Nanobody variants against a bacterial transposase

The target is a bacterial transposase, or possibly one domain of it: MIGPSGNVRVYLACGVTDMRRGIDGLSALVETVVKEAPGSGAIFGFRGKRADRIKLLWWDGQGFCLFYKILERGYFPWPTAKEGVAHLTQAQLSMLVEGIDWRRPAWTSAPARTG

The starting binder is a 126-residue nanobody: EVQLVESGGGLVQPGGSLRLSCAASGRTLSRSIMAWYRQAPGKGRELVAGISSGGSTKYADSVKGRFTISRDNAKNTLYLQMNSLRPEDTAVYYCAASAVRVFGDNPFPEDVFDYWGQGTLVTVSS

The two are predicted to dock like this:
Amino acid sequence: MIGPSGNVRVYLACGVTDMRRGIDGLSALVETVVKEAPGSGAIFGFRGKRADRIKLLWWDGQGFCLFYKILERGYFPWPTAKEGVAHLTQAQLSMLVEGIDWRRPAWTSAPARTG
Amino acid sequence: EVQLVESGGGLVQPGGSLRLSCAASGRTLSRSIMAWYRQAPGKGRELVAGISSGGSTKYADSVKGRFTISRDNAKNTLYLQMNSLRPEDTAVYYCAASAVRVFGDNPFPEDVFDYWGQGTLVTVSS
């Protein structure tokens, strides 16, 4: 997982972000919308109108890092709220970056109590 | 602030060569991805070549085998060696750089570049 080790907090900015914003603009959204310090070490995620791409922003101790991914097929599932912040676990982040629906995980079969 | 200044453009005959340079100032860009874009008259801006912070490169199909992108992090400078130039290569060439280290499968979309130069004109004509 990209980012600091341990219990890294993950935030998604709900709704649509203007993805043409530069890093300064995205950092300002972290402060104004997420209400967090952009340099905290947490991971901040953004998605725009084009649902096939995401940006993840974090500080790695030396500078800001950006993870950028465009899916060839499908879309990145995003929080349904128009605005605000969604908090993700590290497992949910892993599903998100692979384009898996992290919002509605379901058992594909019942857990086996035998083992 | 960060500034990118391109140089090395000019008039050249078909089959000729030019080397473009892009000097960056105001910040060391060794963690940044960098790229050359070009815009011909009446056309949109298109990626010519990109280079990651780790040195991985990508080229537009129209320039593969003829152009070579490189960077010198000690000099904070990006280069484009253009060989076997054709009239279709006539354009304004722009240097671009990200403000931050960029990861991901598709590292050179236009919207990850925070800094742009003013451009240098390359004209390929007999």

Residues are numbered sequentially along each chain, without an antibody numbering scheme. All the structures and binding outcomes here come from computation, and none has been measured.

The site centres on a target strand running from F64 to I70. The binder's CDR3 lies along it, with the backbone of R101 and F103 hydrogen-bonded to the backbone of target F64, L66 and Y68. Binder F103 rests against target W58, C65 and F67, while binder V102 and V112 meet target L66. Binder A99, V100 and D114 gather around I23 in a target helix, and R31 of CDR1 forms a salt bridge with D60 in a target loop. Every substitution is in CDR3 unless noted. Each variant is made from and compared with the reference, the best design up to that point.

The first variant combines P109A and D111E, and it is a better predicted binder than the start. Alanine sits against target Y68 as proline did. Glutamate keeps the backbone hydrogen bond to target K55, adds a salt bridge with R53 and leans on Y68, plausibly thanks to its extra methylene. Binder D105 also gains contacts with target Y68 and K69. Neither substitution can be credited alone, and both pass into the new reference.

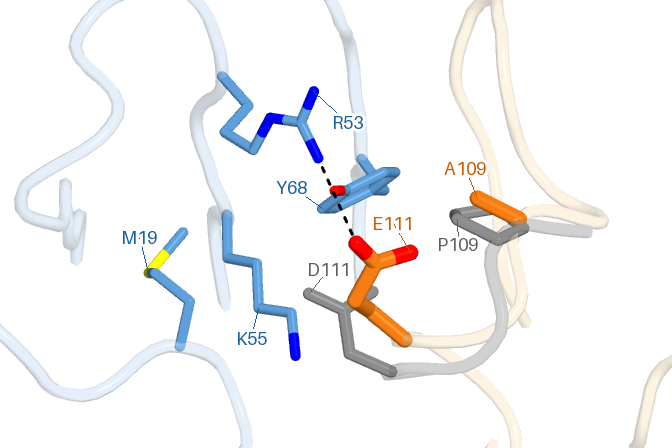
D111E and P109A beside target M19, R53, K55 and Y68, with old side chains in gray, new ones in orange and target residues in blue. In every panel, a dashed line is a polar contact in that particular model; the text counts only contacts that most of the models share.

With N106L, predicted binding is weaker. The asparagine touches target Y68 and I70 and hydrogen-bonds to their backbone, whereas leucine keeps only the contact with I70. Binder D105 also loses its backbone bond to target Y68. A polar amide seems to hold this stretch of loop against the strand better than a hydrocarbon of similar size.

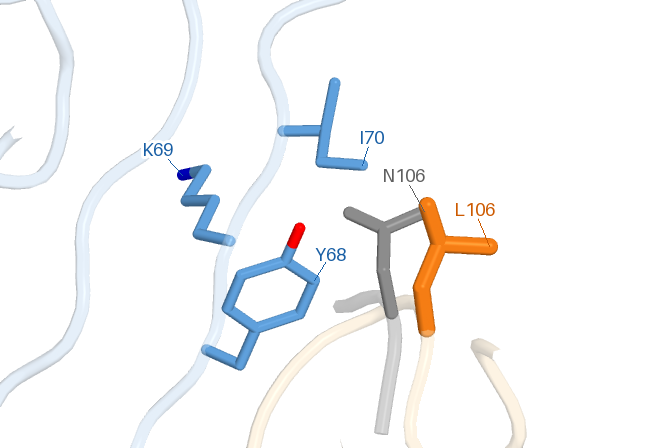
N106L beside target Y68, K69 and I70.

V102F with D105A gives a far poorer predicted binder, for which no reliable bound arrangement emerges. In the reference, V102 lies against target L66 and D105 forms a salt bridge with target K69. The ring may be too bulky, the lost charge may matter, or both.

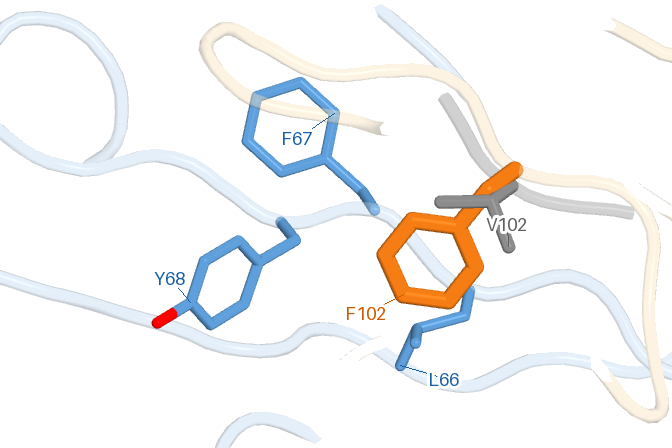
V102F laid onto the earlier design's pose, with target L66, F67 and Y68.

For F103D with V112T, the predicted effect is negative, and the binder docks differently. The aspartate leaves the patch around target W58 and hydrogen-bonds to target V85 and H87, while residue 112 trades target L66 and Y68 for a glancing contact with T80 and A81. A carboxylate would be costly to bury where the phenyl ring sat, which may contribute to the move.

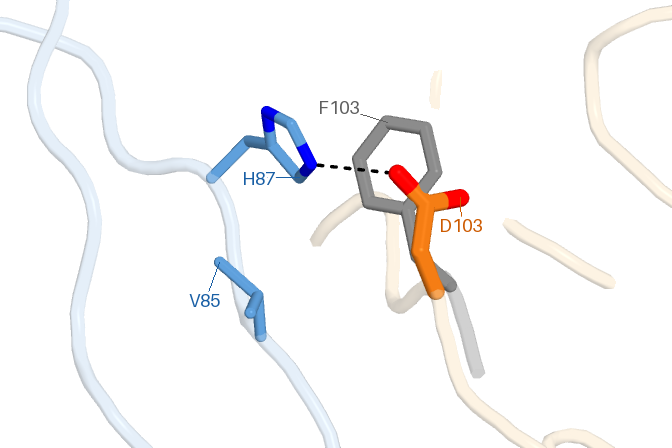
F103D with target V85 and H87, the old binder laid onto the new pose.

Pairing F103M with N106I makes predicted affinity fall sharply. Methionine preserves the backbone pairing and still reaches target W58, but gives up C65 and F67. Isoleucine makes no lasting contact with the target, and binder D105 loses contacts with target Y68 and K69. Both positions lose something, so the cost cannot be assigned to either.

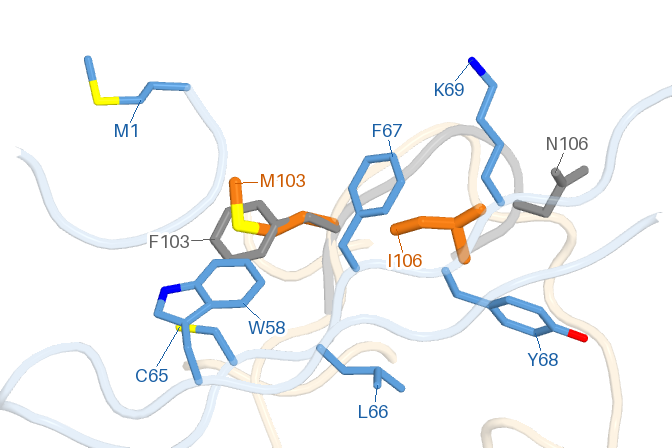
F103M and N106I with target W58 and the strand from C65 to K69.

The variant carrying R31E in CDR1 and G104V is expected to be a much weaker binder, and it cannot be placed on the target with confidence. R31E puts a negative charge where arginine paired with target D60. G104V adds a branched side chain where glycine only grazes target F67 and Y68. Repulsion and crowding are both plausible causes.

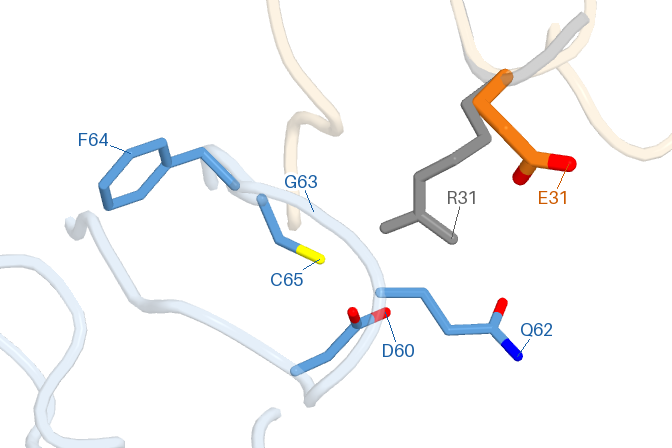
R31E laid onto the earlier design's pose, with target D60 and Q62 to C65.

D114S alone has a strongly negative predicted effect. Aspartate hydrogen-bonds to the backbone of target I23, which the shorter, neutral serine hardly reaches. Further along the loop, binder D105 and N106 lose contacts with target Y68 and I70. This suggests that the aspartate anchors one end of CDR3 and helps position the rest.

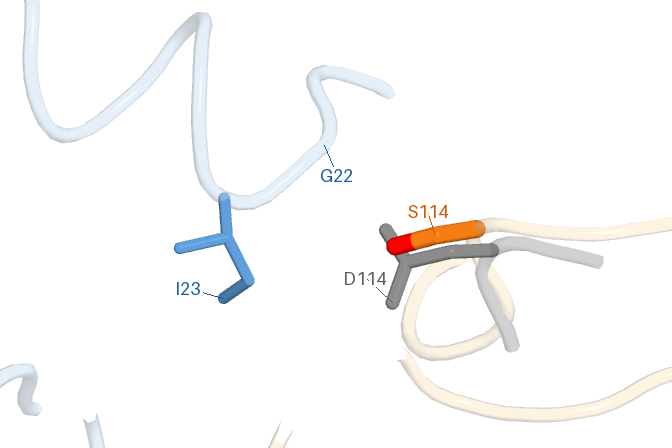
D114S next to target G22 and I23.

With R101G, predicted binding is far weaker, and no dependable complex is modelled. In the reference, arginine forms a salt bridge with target D60, touches C65 and pairs its backbone with F64 and L66. Glycine could make the same backbone bonds in principle, but it removes the side chain and probably leaves this segment too flexible to stay extended.

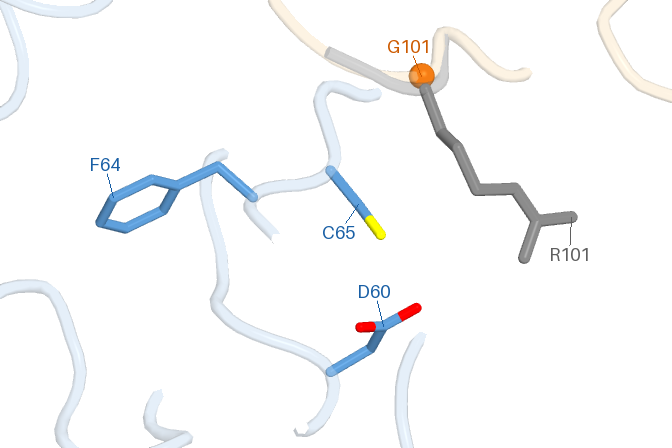
R101G laid onto the earlier design's pose, with target D60, F64 and C65.

V102T produces a much poorer predicted binder, again without a well-defined position on the target. Threonine has nearly the shape of valine, but carries a hydroxyl in place of a methyl. Since valine lies against target L66, the likely lesson is that this spot needs a nonpolar surface as well as a suitable shape.

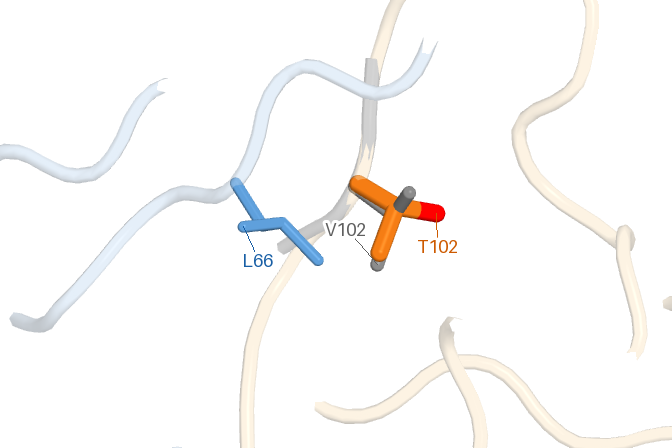
V102T beside target L66.

Predicted affinity rises with V100A, and this variant becomes the reference. Alanine touches target I23, F64 and C65, just as valine did, so the contacts do not explain the gain. Perhaps the smaller side chain fits more easily between the target's helix and strand.

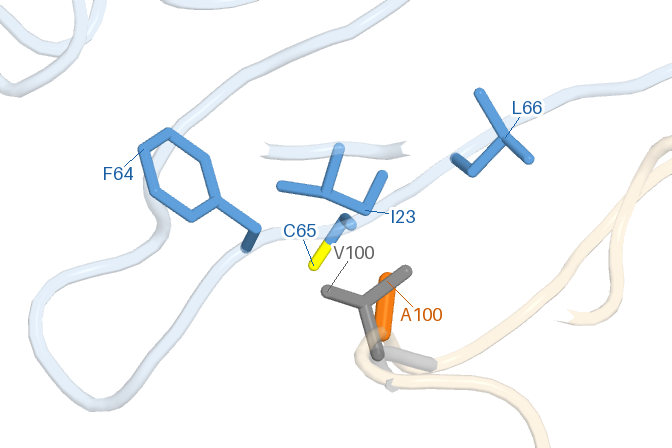
V100A among target I23, F64, C65 and L66.

F103W together with V112F is expected to be a far weaker binder, and its placement is uncertain. Both substitutions enlarge side chains that already meet the target, F103 at target W58, C65 and F67, and V112 at target L66 and Y68. At least one of these spots may have no room for more bulk.

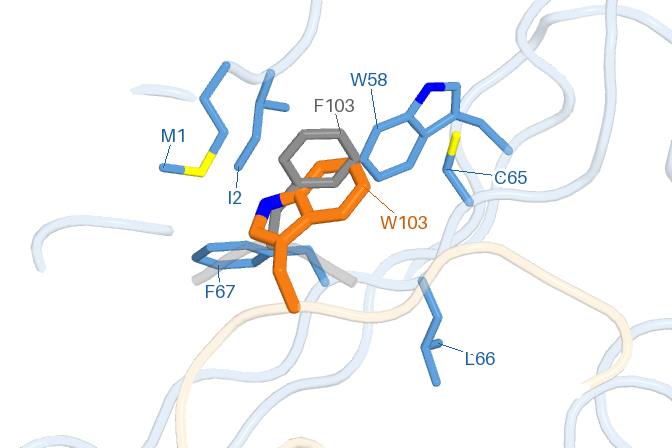
F103W with target M1, I2, W58 and C65 to F67.

For G104R the predicted effect is strongly negative, with no convincing bound structure. Glycine makes only slight contact with target F67 and Y68, so there is little direct interaction to lose. Taken with the earlier variant containing G104V, this suggests that the loop needs either the small size of glycine or the backbone angles it allows.

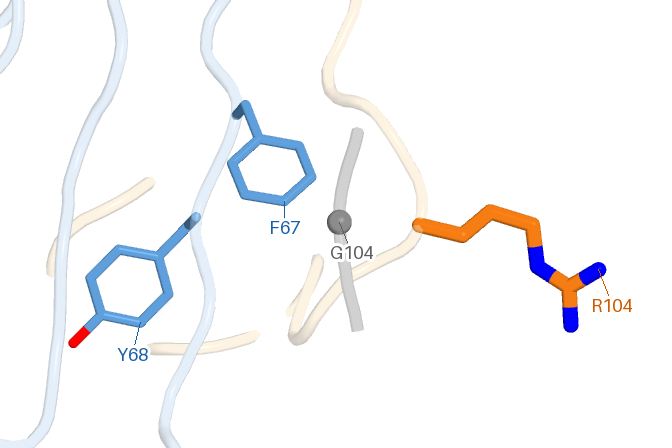
G104R laid onto the earlier design's pose, with target F67 and Y68.

When E111Y is combined with D114S, predicted affinity falls steeply and the binder finds no settled position. Tyrosine cannot replace the glutamate's salt bridge with target R53, and serine removes the carboxylate that bonds to the backbone of target I23. D114S was very costly by itself, so this variant says little about the tyrosine.

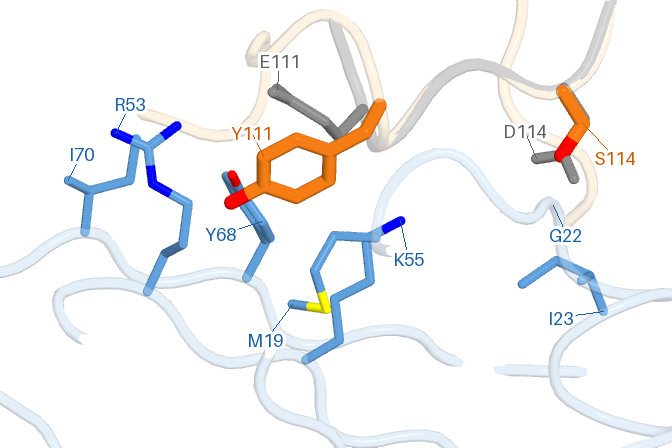
E111Y and D114S laid onto the earlier design's pose, with target residues including I23, R53, K55 and Y68.

A99P with R101Q is a poorer predicted binder. Proline still touches target I23, and glutamine keeps the backbone pairing with target F64 and L66. Elsewhere, binder N106 loses its hydrogen bond to target I70, and binder D114 gains one to the backbone of target D24 while coming close to that residue's negative charge. A small shift of the loop may be responsible, though the contacts give no clear answer.

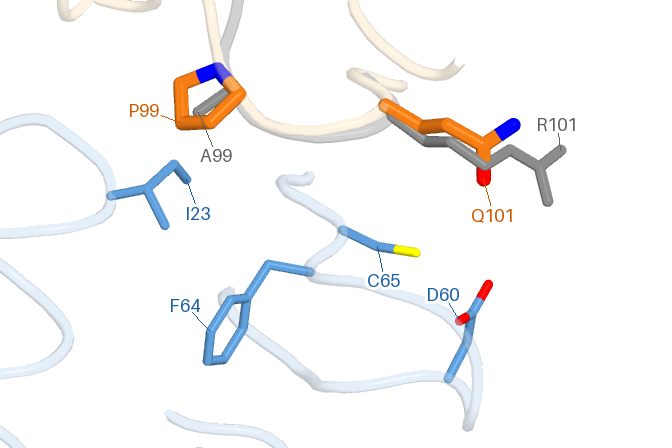
R101Q and A99P with target I23, D60, F64 and C65.

Predicted binding is much weaker for A99T plus E111R. Threonine scarcely meets target I23, against which alanine rested. Arginine keeps the contacts with target K55 and Y68 and reaches R20, but the salt bridge with R53 is gone. A positive charge probably suits this basic patch badly, although the looser contact at position 99 may share the blame.

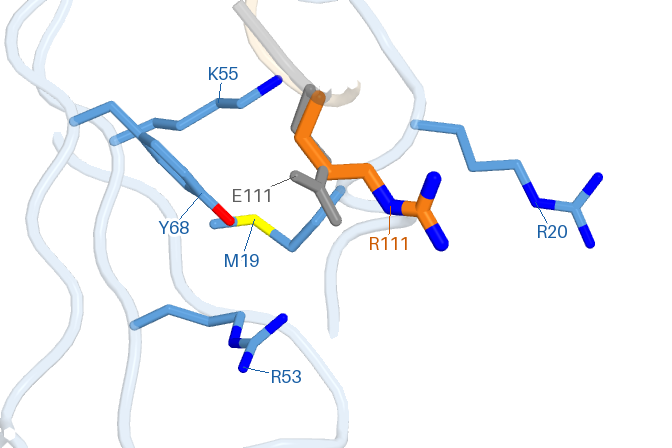
E111R among target M19, R20, R53, K55 and Y68.

R101H with F103L leaves predicted affinity about where it was, and the reference is kept. Both residues maintain the backbone pairing. Leucine covers target W58 and F67, and histidine touches C65, which the phenylalanine used to reach. In this combination, at least, neither an arginine at 101 nor an aromatic ring at 103 is required.

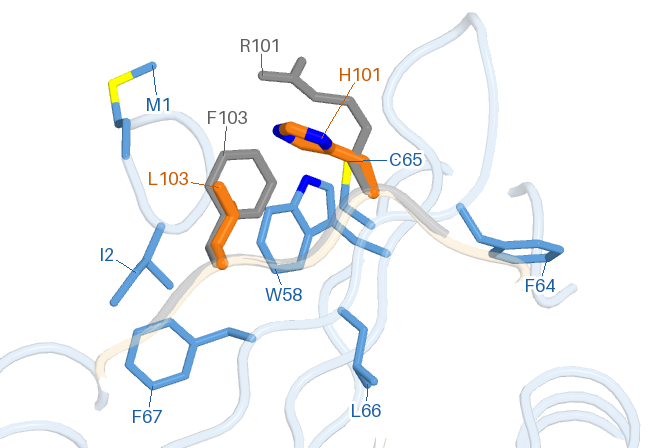
F103L and R101H with target W58 and the strand from F64 to F67.

The A109Q variant is expected to be a stronger binder and takes over as the reference. Alanine touches only target Y68, whereas the longer glutamine lies across Y68 and I70. That added coverage appears to outweigh the contacts that binder D105 and N106 lose with target Y68.

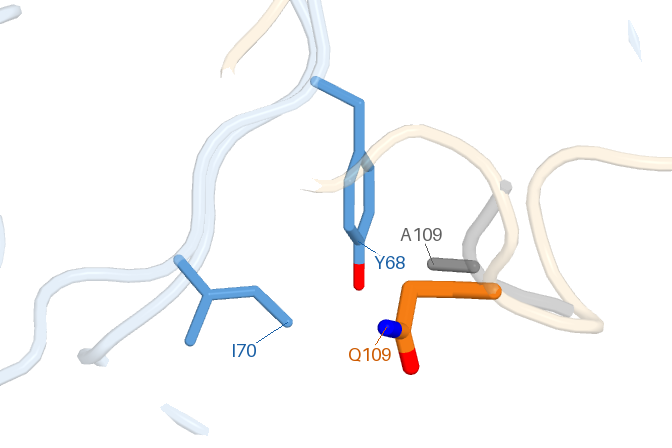
A109Q beside target Y68 and I70.

With F103T, predicted affinity falls. The backbone bonds to target L66 and Y68 survive, but the small polar side chain no longer covers W58, C65 and F67. Binder D105 gains contacts with target Y68 and K69, evidently too little to compensate. Strand pairing seems to work best with a sizeable hydrophobic side chain here, and F103 stays.

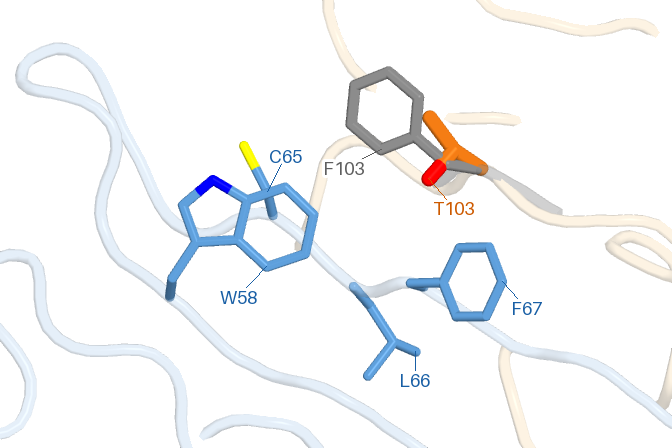
F103T with target W58, C65, L66 and F67.

The best design of the series carries V100A, P109Q (by way of alanine) and D111E. It is a far better predicted binder than the start, and its interface is modelled with confidence. Its sequence is: EVQLVESGGGLVQPGGSLRLSCAASGRTLSRSIMAWYRQAPGKGRELVAGISSGGSTKYADSVKGRFTISRDNAKNTLYLQMNSLRPEDTAVYYCAASAARVFGDNPFQEEVFDYWGQGTLVTVSS

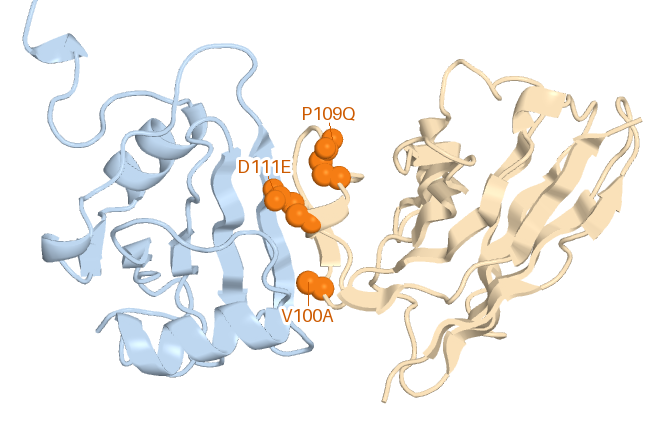
The whole final complex, with the target in pale blue, the binder in pale orange and the side chains that differ from the start as orange spheres.

Against this target, the predictions favor a CDR3 that pairs its backbone, through positions 101 and 103, with target F64, L66 and Y68. Binder position 103 wants a hydrophobic side chain over target W58 and F67: phenylalanine, or leucine when accompanied by H101. Around it, the preferred binder residues are a small alanine at 100, a nonpolar valine at 102 and glycine at 104. Further along the loop, the predictions favor asparagine at 106, glutamine at 109 to span target Y68 and I70, and aspartate at 114 to hold the backbone of target I23. Binder R31 opposite target D60, binder A99 against target I23 and binder E111 near target R53 and K55 also look worth keeping, although each was changed only alongside another residue.

The clearest things to avoid in the binder are glycine at 101, polar side chains at 102 or 103, bulk at 104, an aliphatic residue at 106 and loss of the carboxylate at 114. With less certainty, the paired substitutions also argue against larger aromatics at 102, 103 and 112, and against reversing the charge at 31 or 111.